The target was a YlxR domain-containing protein from Thermus.

Target sequence: MKHVPIRMCVACRRRRPKGELLRILVTEEGFVIDPSGKRPGRGAYVCPDSPECRSEKRLRRFAGAKARALAEALAAYLGGEDGQGKDLPAG

Starting antibody Fv: VH: EVKLQESGAELVKPGASVKLSCKASGYTFTIYYMDWVKQRPGQGLEWIGNILPDILKTNYNEKFKNKATLTVDTSSSTAYMQLSSLTSDDSAVYYCARLWIYVVVTKNNEGGFWGQGTSVTVSS VL: DIVMTQSQKFMSTSVGDRVSITCKASQNINYLLSWYQQKPGKSPKPLIYWGTKRATGVPDRFTGSRSGTDFTLTISNVQSEDLADYFCEQHRSSPYTFGAGTKLELK

Modelled complex:
């Protein structure tokens, strides 16, 4: 039986298969979106298909003072309020 | 302070190869893509490709896939681009740039950084 | 490939004017667009990233905006040092592509 890794979204705290979540690297310089899921370092995860999970309010527990900047960046990457989070750029 | 220092101008003959360098400082080299861009007079800017040093992932513009080879040396924080089988169409200014690498929150230097450019002249 | 169209190759202006430079994407790129300024003999300088955010050190007279696939760089109170070439670039999908540029010049 194939094991499917489970991770928790830092915004809504729901547990989902890792492949359904967008990985965010946590670095001393800030946050880095990791669509590959394979980059080395400490990862956090966010639901790409729920606009609420990329709002400043929902991200504050995780990101603290950087929550607004993270929300703006996720909106730019995932398509903002329109919910186009499944359409990942090449890269 | 982020700085991208490119290698000096090159004068080369048709059919030869050249390897350009881009030394990065002032940021964590391994977590950002390094992009390469070509500019010929009057022809605007063309994206050649990029490389992500931590996993050695490369992406090439198909137009340049058989022309350019992107590599890095993480111990020296240096990116390289080799251009092969040079023709007069390869005469241009080449930039390295830290444009965008899915970085969504960084320090005050958001928006990217460009090297000073390397002029390559291919002449017989 | 995503085509980025800057329909005006040249725009004439005077110091103190307000100008708008446009860039249209051939398909949805969300906000994954940058604006650059380039002066003769210099490398491009980032002005705007993510469609609307000013890069560090860019004066607030430069603003970026988006309406669907139409992106606009607006320069209010144009200064003589703003006379340059302006390019957009999309970062939505590989290959990343640039507009052909708009040259801002004095009347």
């Amino acid at each position: 039986m194939k094991h499917v890794p489970i991770r928790m979204c830092v915004a809504c705290r729901r547990r989902r298969p890792k492949g359904e979540l967008l990985r965010i690297l946590v670095t001393e310089e800030g946050f880095v979106i990791d669509p590959s899921g394979k980059r080395p370092g400490r990862g956090a995860y966010v639901c790409p298909d729920s606009p609420e999970c990329r709002s400043e309010k929902r991200l504050r527990r995780f990101a603290g003072a950087k929550a607004r900047a993270l929300a703006e960046a996720l909106a730019a990457y995932l398509g903002g309020e329109d919910g186009q989070g499944k359409d990942l750029p090449a890269g | 302070e982020v700085k991208l220092q490119e290698s000096g101008a090159e004068l080369v003959k048709p059919g030869a190869s050249v390897k350009l360098s881009c030394k990065a400082s002032g940021y964590t080299f391994t977590i950002y893509y390094m992009d390469w861009v070509k500019q010929r007079p009057g022809q605007g800017l063309e994206w050649i490709g990029n490389i992500l040093p931590d996993i050695l992932k490369t992406n090439y513009n198909e137009k340049f896939k058989n022309k350019a080879t992107l590599t890095v040396d993480t111990s020296s924080s240096t990116a390289y681009m080799q251009l092969s089988s040079l023709t007069s169409d390869d005469s241009a200014v080449y930039y390295c740039a830290r444009l965008w690498i899915y970085v969504v929150v960084t320090k005050n230097n958001e928006g990217g950084f460009w090297g000073q450019g390397t002029s390559v002249t291919v002449s017989s | 490939d995503i085509v980025m169209t800057q329909s005006q190759k040249f725009m004439s202006t005077s110091v103190g004017d307000r100008v708008s430079i446009t860039c249209k994407a051939s398909q949805n790129i969300n906000y994954l667009l940058s604006w650059y300024q380039q002066k003769p003999g210099k490398s491009p300088k980032p002005l705007i990233y993510w469609g609307t955010k000013r890069a560090t050190g860019v004066p607030d007279r430069f603003t970026g905006s988006r309406s669907g696939t139409d992106f606009t760089l607006t320069i209010s109170n144009v200064q003589s040092e703003d006379l340059a070439d302006y390019f957009c670039e999309q970062h939505r999908s590989s290959p990343y592509t640039f507009g052909a540029g708009t040259k801002l010049e004095l009347k």

Binding was never measured, and every structure and outcome described here is a computed prediction.

## Round 1

H:Trp100Ser and H:Val105Ser put two serines into CDR-H3 (H: and L: mark the antibody's heavy and light chains, each numbered sequentially; target residues have no prefix). H:Trp100 had no persistent target contact, and H:Val105 only grazed Glu29.

Predicted affinity rose, and this variant became the incumbent, the design to beat. Neither serine added a contact, but the light chain gained hydrogen bonds from L:Asn30 to the Tyr77 backbone and between the backbones of L:Tyr31 and Ala76. Some heavy-chain packing on Thr27 and Ile33 was lost. The benefit was probably indirect, perhaps a shift in how the antibody sat.

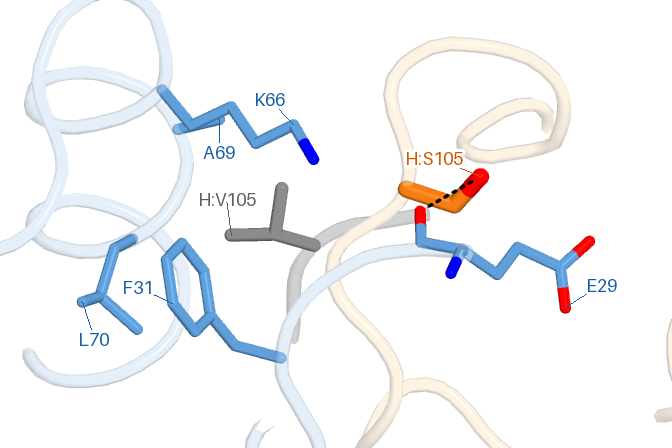
H:Val105Ser, with the old side chain in gray, the new one in orange, and target residues including Glu29, Phe31 and Lys66 in blue. Throughout, dashed lines are the polar contacts of just the one model drawn; a bond that most other predictions lack is treated as absent in the text.

## Round 2

H:Tyr32Val replaced a CDR-H1 ring that lay against Glu29, while H:Asn109Glu changed a CDR-H3 residue with no stable contact.

The pair scored below the incumbent and was dropped. Neither new residue engaged the target, and valine was probably too short to reach Glu29.

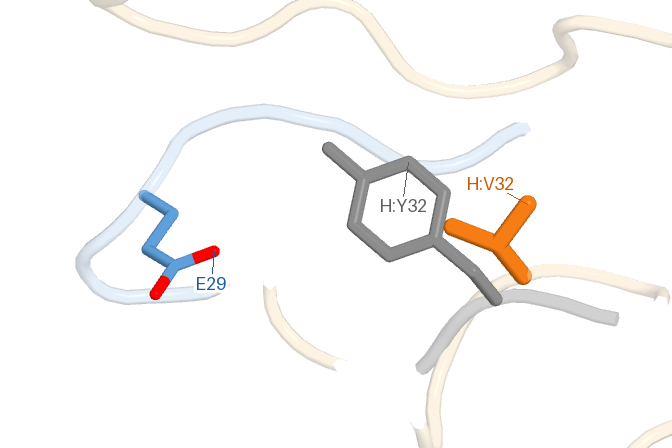
H:Tyr32Val beside target Glu29.

## Round 3

Two asparagines became glycine through H:Asn108Gly and L:Asn30Gly. The first had no lasting contact, while the second, in CDR-L1, hydrogen-bonded to the Tyr77 backbone and rested on Gly79.

Predicted affinity fell, so both asparagines stayed. L:Gly30 merely brushed Gly79, and neighboring L:Tyr31 lost its backbone bond to Ala76. Glycine removes a side chain and adds flexibility, which may have loosened the hold on the end of this target helix.

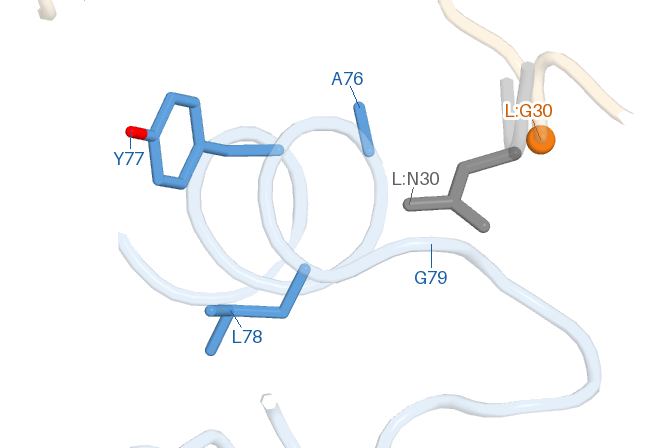
L:Asn30Gly with target Ala76, Tyr77, Leu78 and Gly79.

## Round 4

H:Val103Ile and H:Val104Pro altered the stretch of CDR-H3 that ran along a target strand. H:Val103 lay against Val32, and H:Val104 shared a backbone hydrogen bond with Phe31 while touching Ala69 and Leu70.

The variant underperformed the incumbent in silico. Isoleucine kept the Val32 contact and proline met Phe31, Ala69 and Ala73, but the bond to Phe31 disappeared, as did the backbone bond between H:Tyr102 and Ile33. Proline has no amide hydrogen to donate and restricts the backbone, making it the likelier cause.

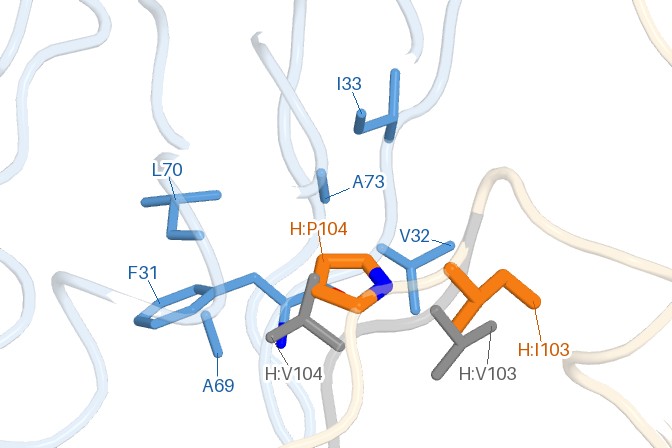
H:Val104Pro and H:Val103Ile near target Phe31, Val32, Ile33 and Ala69.

## Round 5

H:Val104Phe placed an aromatic ring where valine had bonded to Phe31 and nestled against Ala69 and Leu70. It came with H:Asn108Thr, at a position without steady contacts.

This design was predicted to bind worse than the incumbent. The phenylalanine only skimmed Gly30, Phe31 and Ala69, and the backbone bonds to Phe31 and Ile33 were both lost. The ring may have been too bulky to let the loop lie against the strand.

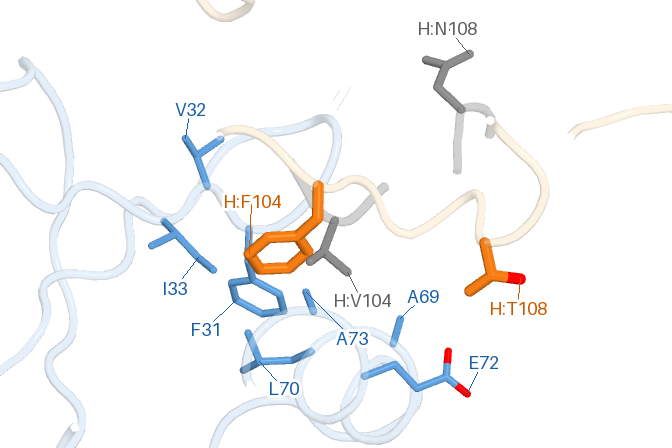
H:Val104Phe and H:Asn108Thr with target Phe31, Ile33, Ala69 and Leu70.

## Round 6

H:Ile55Trp enlarged a CDR-H2 residue that leaned on Arg39. L:Asn30Met replaced the asparagine that bonded to Tyr77 and touched Gly79.

Predicted affinity was essentially unchanged, and the incumbent was retained. Tryptophan spread over Ser36, Lys38, Arg39 and Pro40, while methionine covered Tyr77, Leu78 and Gly79. The added packing may only have offset the losses, which included the Tyr77 hydrogen bond and the contact of H:Asp54 with Pro40.

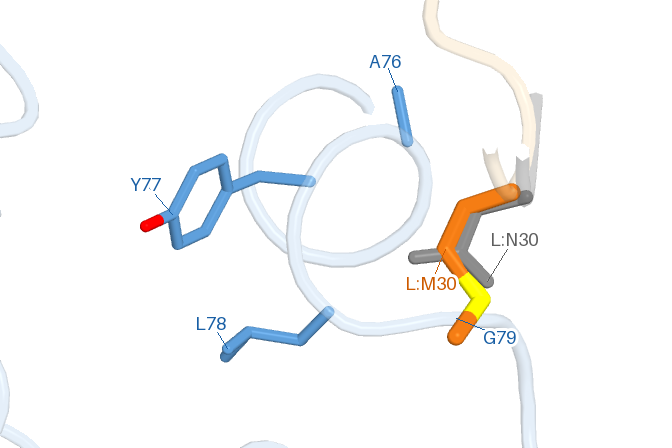
L:Asn30Met alongside target Ala76 through Gly79.

## Round 7

H:Tyr33Ser removed a CDR-H1 ring that touched Gly91, the target's last residue, and hydrogen-bonded to its backbone. H:Leu99Asn changed a CDR-H3 residue with no persistent contact.

The variant outperformed the incumbent in silico and replaced it, carrying both substitutions forward with the earlier serines. Neither new residue held the target directly, but Arg39 gained a hydrogen bond to the H:Thr30 backbone and packing from H:Asp54, and H:Ile31 reached Val32. One or both changes may have let the loops settle more closely around Arg39.

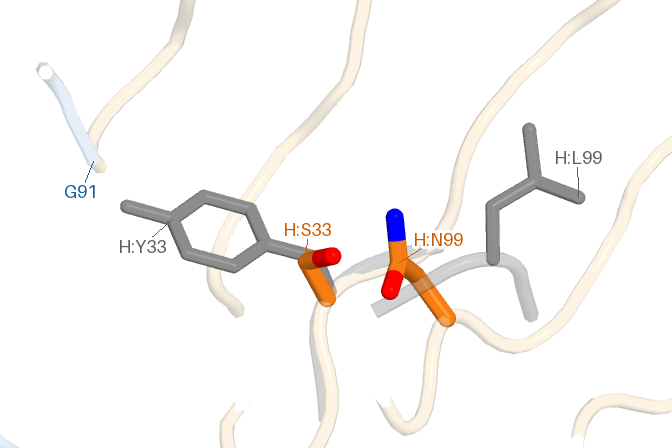
H:Tyr33Ser and H:Leu99Asn with target Gly91.

## Round 8

H:Tyr102Pro and H:Ser105Val both lay in CDR-H3. The tyrosine paired with the Ile33 backbone, packed against Tyr77 and hydrogen-bonded to the Ala90 backbone. The serine's backbone by now bonded to Lys66.

Predicted affinity was lower, and neither change was kept. Proline preserved the Ile33 bond and the Tyr77 contact, and valine bonded to the Phe31 backbone while touching Lys66, Ala69 and Leu70. However, the bonds to Ala90 and Lys66 vanished, along with bonds from H:Thr106 to Glu28 and Glu29. Those polar losses apparently outweighed the gains.

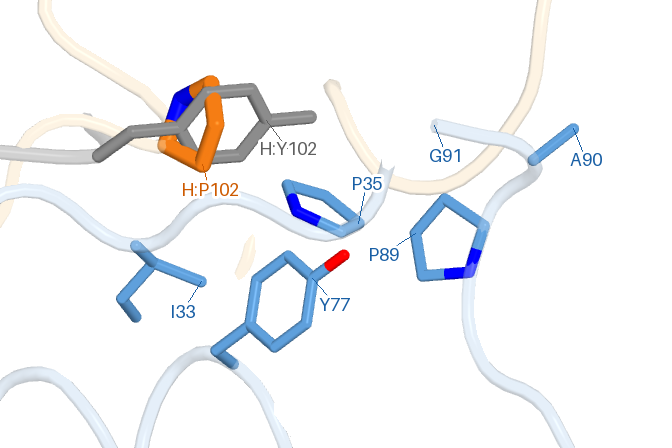
H:Tyr102Pro among target Ile33, Tyr77, Pro89 and Ala90.

## Round 9

H:Ile31Lys in CDR-H1 was combined with H:Ser105Trp. The isoleucine touched Glu29 and Val32 and bonded to Arg39 through its backbone, as the serine did to Lys66.

The combination scored below the incumbent. Lysine kept the Arg39 bond, met Thr27 and bonded to the Pro40 backbone, while tryptophan lay on Glu29. Yet H:Thr106 lost hydrogen bonds to Glu28 and Glu29, and the salt bridge from H:Glu110 to Lys66 broke, suggesting that this part of CDR-H3 had been displaced.

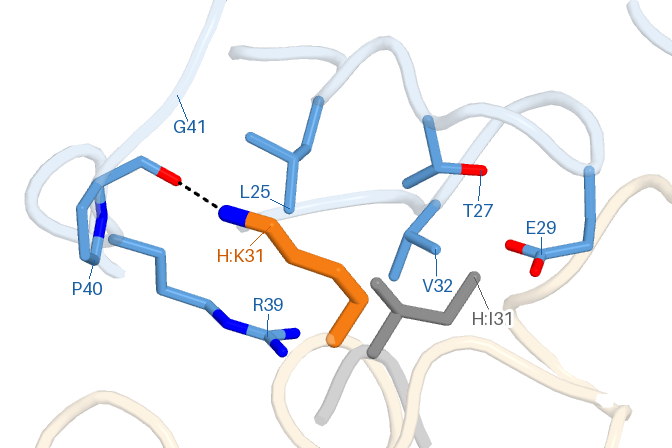
H:Ile31Lys with target Thr27, Glu29, Val32, Arg39 and Pro40.

## Round 10

H:Tyr32His replaced a tyrosine that hydrogen-bonded to Glu29, and L:Asn30Gly removed the side chain contacting Tyr77 and Gly79.

Predicted affinity fell far below the incumbent's. Histidine made only glancing contact with Glu29 and Arg39, and glycine held nothing steadily. Hydrogen bonds from H:Thr30, H:Ser105 and H:Thr106 were lost too. Disturbing two separate patches at once could explain the size of the drop.

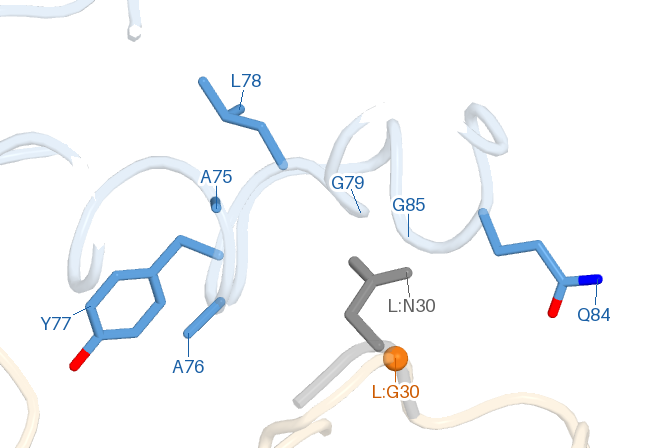
L:Asn30Gly near target Ala76, Tyr77, Gly79 and Gln84.

## Round 11

H:Tyr32Ala truncated the same partner of Glu29. In CDR-H2, H:Asp54Asn neutralized an aspartate that formed a salt bridge with Arg39 and packed against it and Pro40.

The result underperformed in silico and was set aside. Alanine no longer held Glu29, asparagine kept only Pro40, and H:Ile55 came away from Arg39. Since asparagine closely matches aspartate in shape, charge probably mattered here, though the missing tyrosine could also account for the outcome.

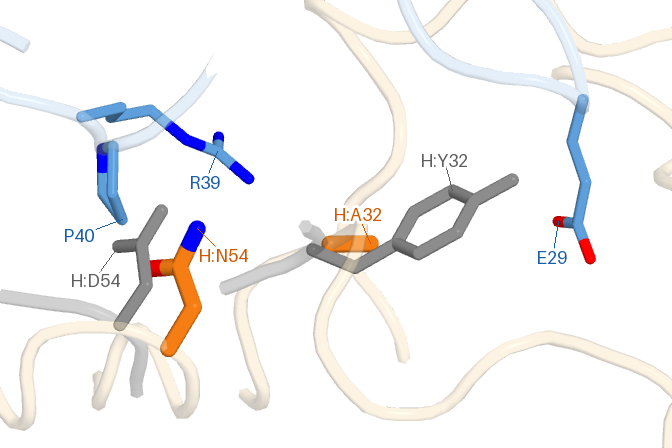
H:Asp54Asn and H:Tyr32Ala with target Glu29, Arg39 and Pro40.

## Round 12

H:Thr28Tyr changed a CDR-H1 residue that bonded to Glu29 through both backbone and side chain. H:Val104Leu lengthened the residue paired with Phe31 and seated against Ala69 and Leu70.

The design was predicted to bind worse, leaving the incumbent in place. Leucine kept the valine's contacts and added packing on Phe31, while tyrosine rested on Glu29 but bonded to Glu28 instead. H:Ser105 and H:Thr106 also lost contacts, so the cost plausibly lay in the hydrogen bonds around Glu29.

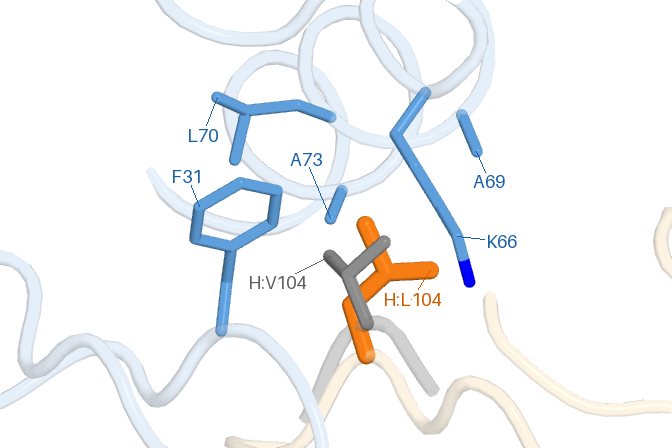
H:Val104Leu against target Phe31, Lys66, Ala69 and Leu70.

## Round 13

H:Ser105Ile and H:Thr106Leu made two adjacent CDR-H3 residues hydrophobic. The serine's backbone bonded to Lys66, while the threonine bonded to the backbones of Glu28 and Glu29 and touched Glu29 and Lys66.

Predicted affinity was lower than the incumbent's. Isoleucine scarcely reached Glu29, leucine retained only the Lys66 packing, and the H:Glu110 salt bridge was lost. Small hydroxyl-bearing residues seemed better suited to this charged patch, where a hydrocarbon side chain cannot supply hydrogen bonds.

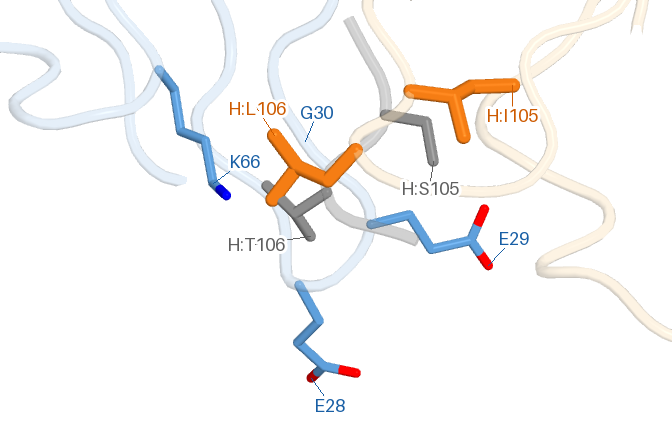
H:Thr106Leu and H:Ser105Ile beside target Glu28, Glu29, Gly30 and Lys66.

## Round 14

H:Asp54Gly removed the side chain facing Arg39 and Pro40, and H:Tyr102Gly removed the ring that reached Tyr77 and Ala90.

The double glycine variant scored below the incumbent. H:Gly102 still paired with Ile33 and made a backbone bond to Tyr77, but H:Gly54 had no stable contact and H:Ile55 left Arg39. Backbone bonding apparently could not make up for the missing charge and packing.

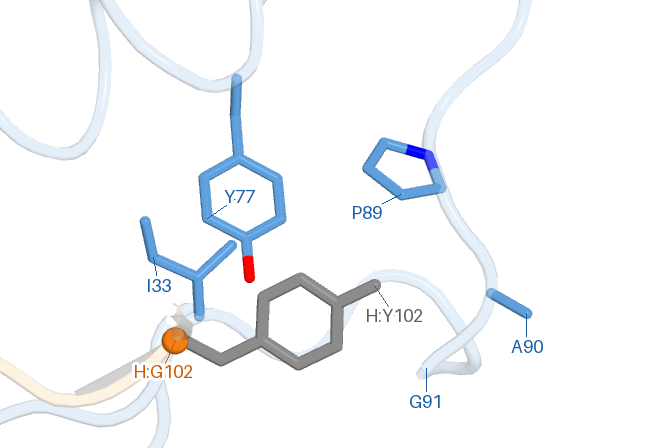
H:Tyr102Gly with target Ile33, Tyr77 and Ala90.

## Round 15

H:Ile31Ala and L:Leu32Val trimmed a hydrophobic residue in each chain's first CDR. The isoleucine lay against Glu29 and Val32, and the leucine against Ala76 and Tyr77.

This variant was predicted to bind far worse and was discarded. Alanine kept only the backbone bond to Arg39, and valine only the Ala76 contact. H:Thr28, H:Ser105 and H:Thr106 lost hydrogen bonds as well, suggesting that one or both larger side chains had helped hold the polar contacts in position.

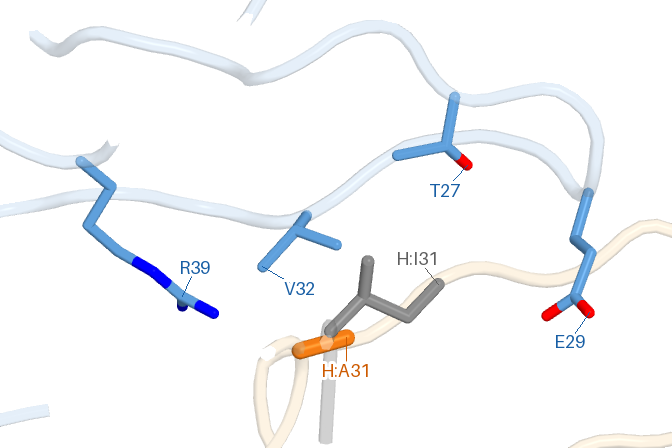
H:Ile31Ala near target Thr27, Glu29, Val32 and Arg39.

## Round 16

H:Ser33Tyr and H:Ser105Val restored two starting residues. H:Ser33 had no lasting contact, while the H:Ser105 backbone bonded to Lys66.

Predicted affinity fell, and both serines stayed. Tyrosine did not recover its Gly91 contact, and valine just brushed Glu29 and Gly30. H:Thr30 lost its bond to Arg39, and H:Thr106 lost bonds to Glu28 and Glu29, consistent with the serines helping mainly through nearby residues.

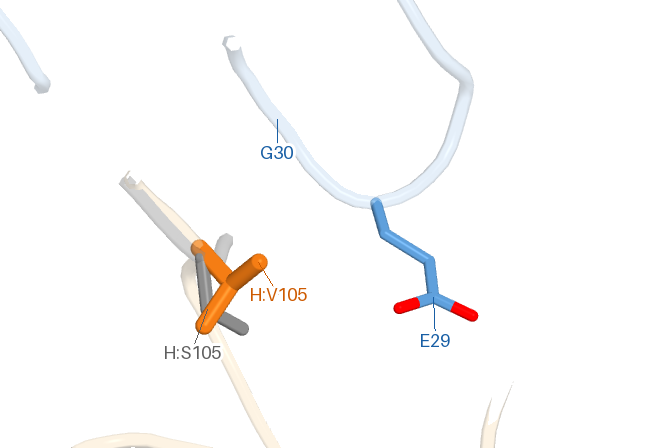
H:Ser105Val beside target Glu29 and Gly30.

## The final design

The best design came from round 7 and carried H:Tyr33Ser, H:Leu99Asn, H:Trp100Ser and H:Val105Ser. Its predicted affinity was far higher than that of the starting antibody, and its interface was modelled with confidence.

Final sequence: VH: EVKLQESGAELVKPGASVKLSCKASGYTFTIYSMDWVKQRPGQGLEWIGNILPDILKTNYNEKFKNKATLTVDTSSSTAYMQLSSLTSDDSAVYYCARNSIYVVSTKNNEGGFWGQGTSVTVSS VL: DIVMTQSQKFMSTSVGDRVSITCKASQNINYLLSWYQQKPGKSPKPLIYWGTKRATGVPDRFTGSRSGTDFTLTISNVQSEDLADYFCEQHRSSPYTFGAGTKLELK

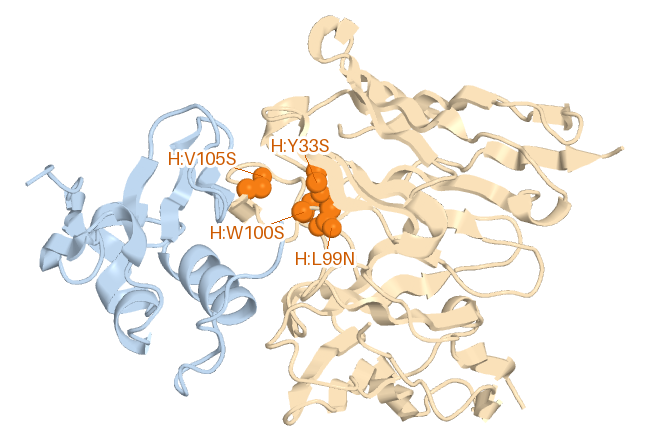
The final complex, with the target in pale blue, the antibody in pale orange and the side chains that differ from the start as orange spheres.

## What the target wanted

Substitutions always came in pairs, so preferences at single positions remain inferences. The predictions favored a CDR-H3 backbone paired with Phe31 and Ile33, with tyrosine at H:102 and compact valines at H:103 and H:104. Around Glu28, Glu29 and Lys66, they favored polar partners: H:Thr28, H:Tyr32, H:Ser105, H:Thr106 and the acidic H:Glu110. Arg39 was best served by the negative charge of H:Asp54 and by CDR-H1 backbone bonds, with H:Ile31 providing hydrophobic bulk beside Val32. On the helix bearing Ala76 and Tyr77, the preferred designs kept L:Leu32 and a side chain at L:30 long enough to reach the target.

The predictions argued against proline or a large ring at H:104, hydrophobic residues at H:105 and H:106, and shrinking H:Ile31, H:Tyr32 or L:Leu32. Extra contact area alone was no guarantee of improvement. Both gains came from small polar replacements that made little direct contact and appeared to let the surrounding loops fit the target better.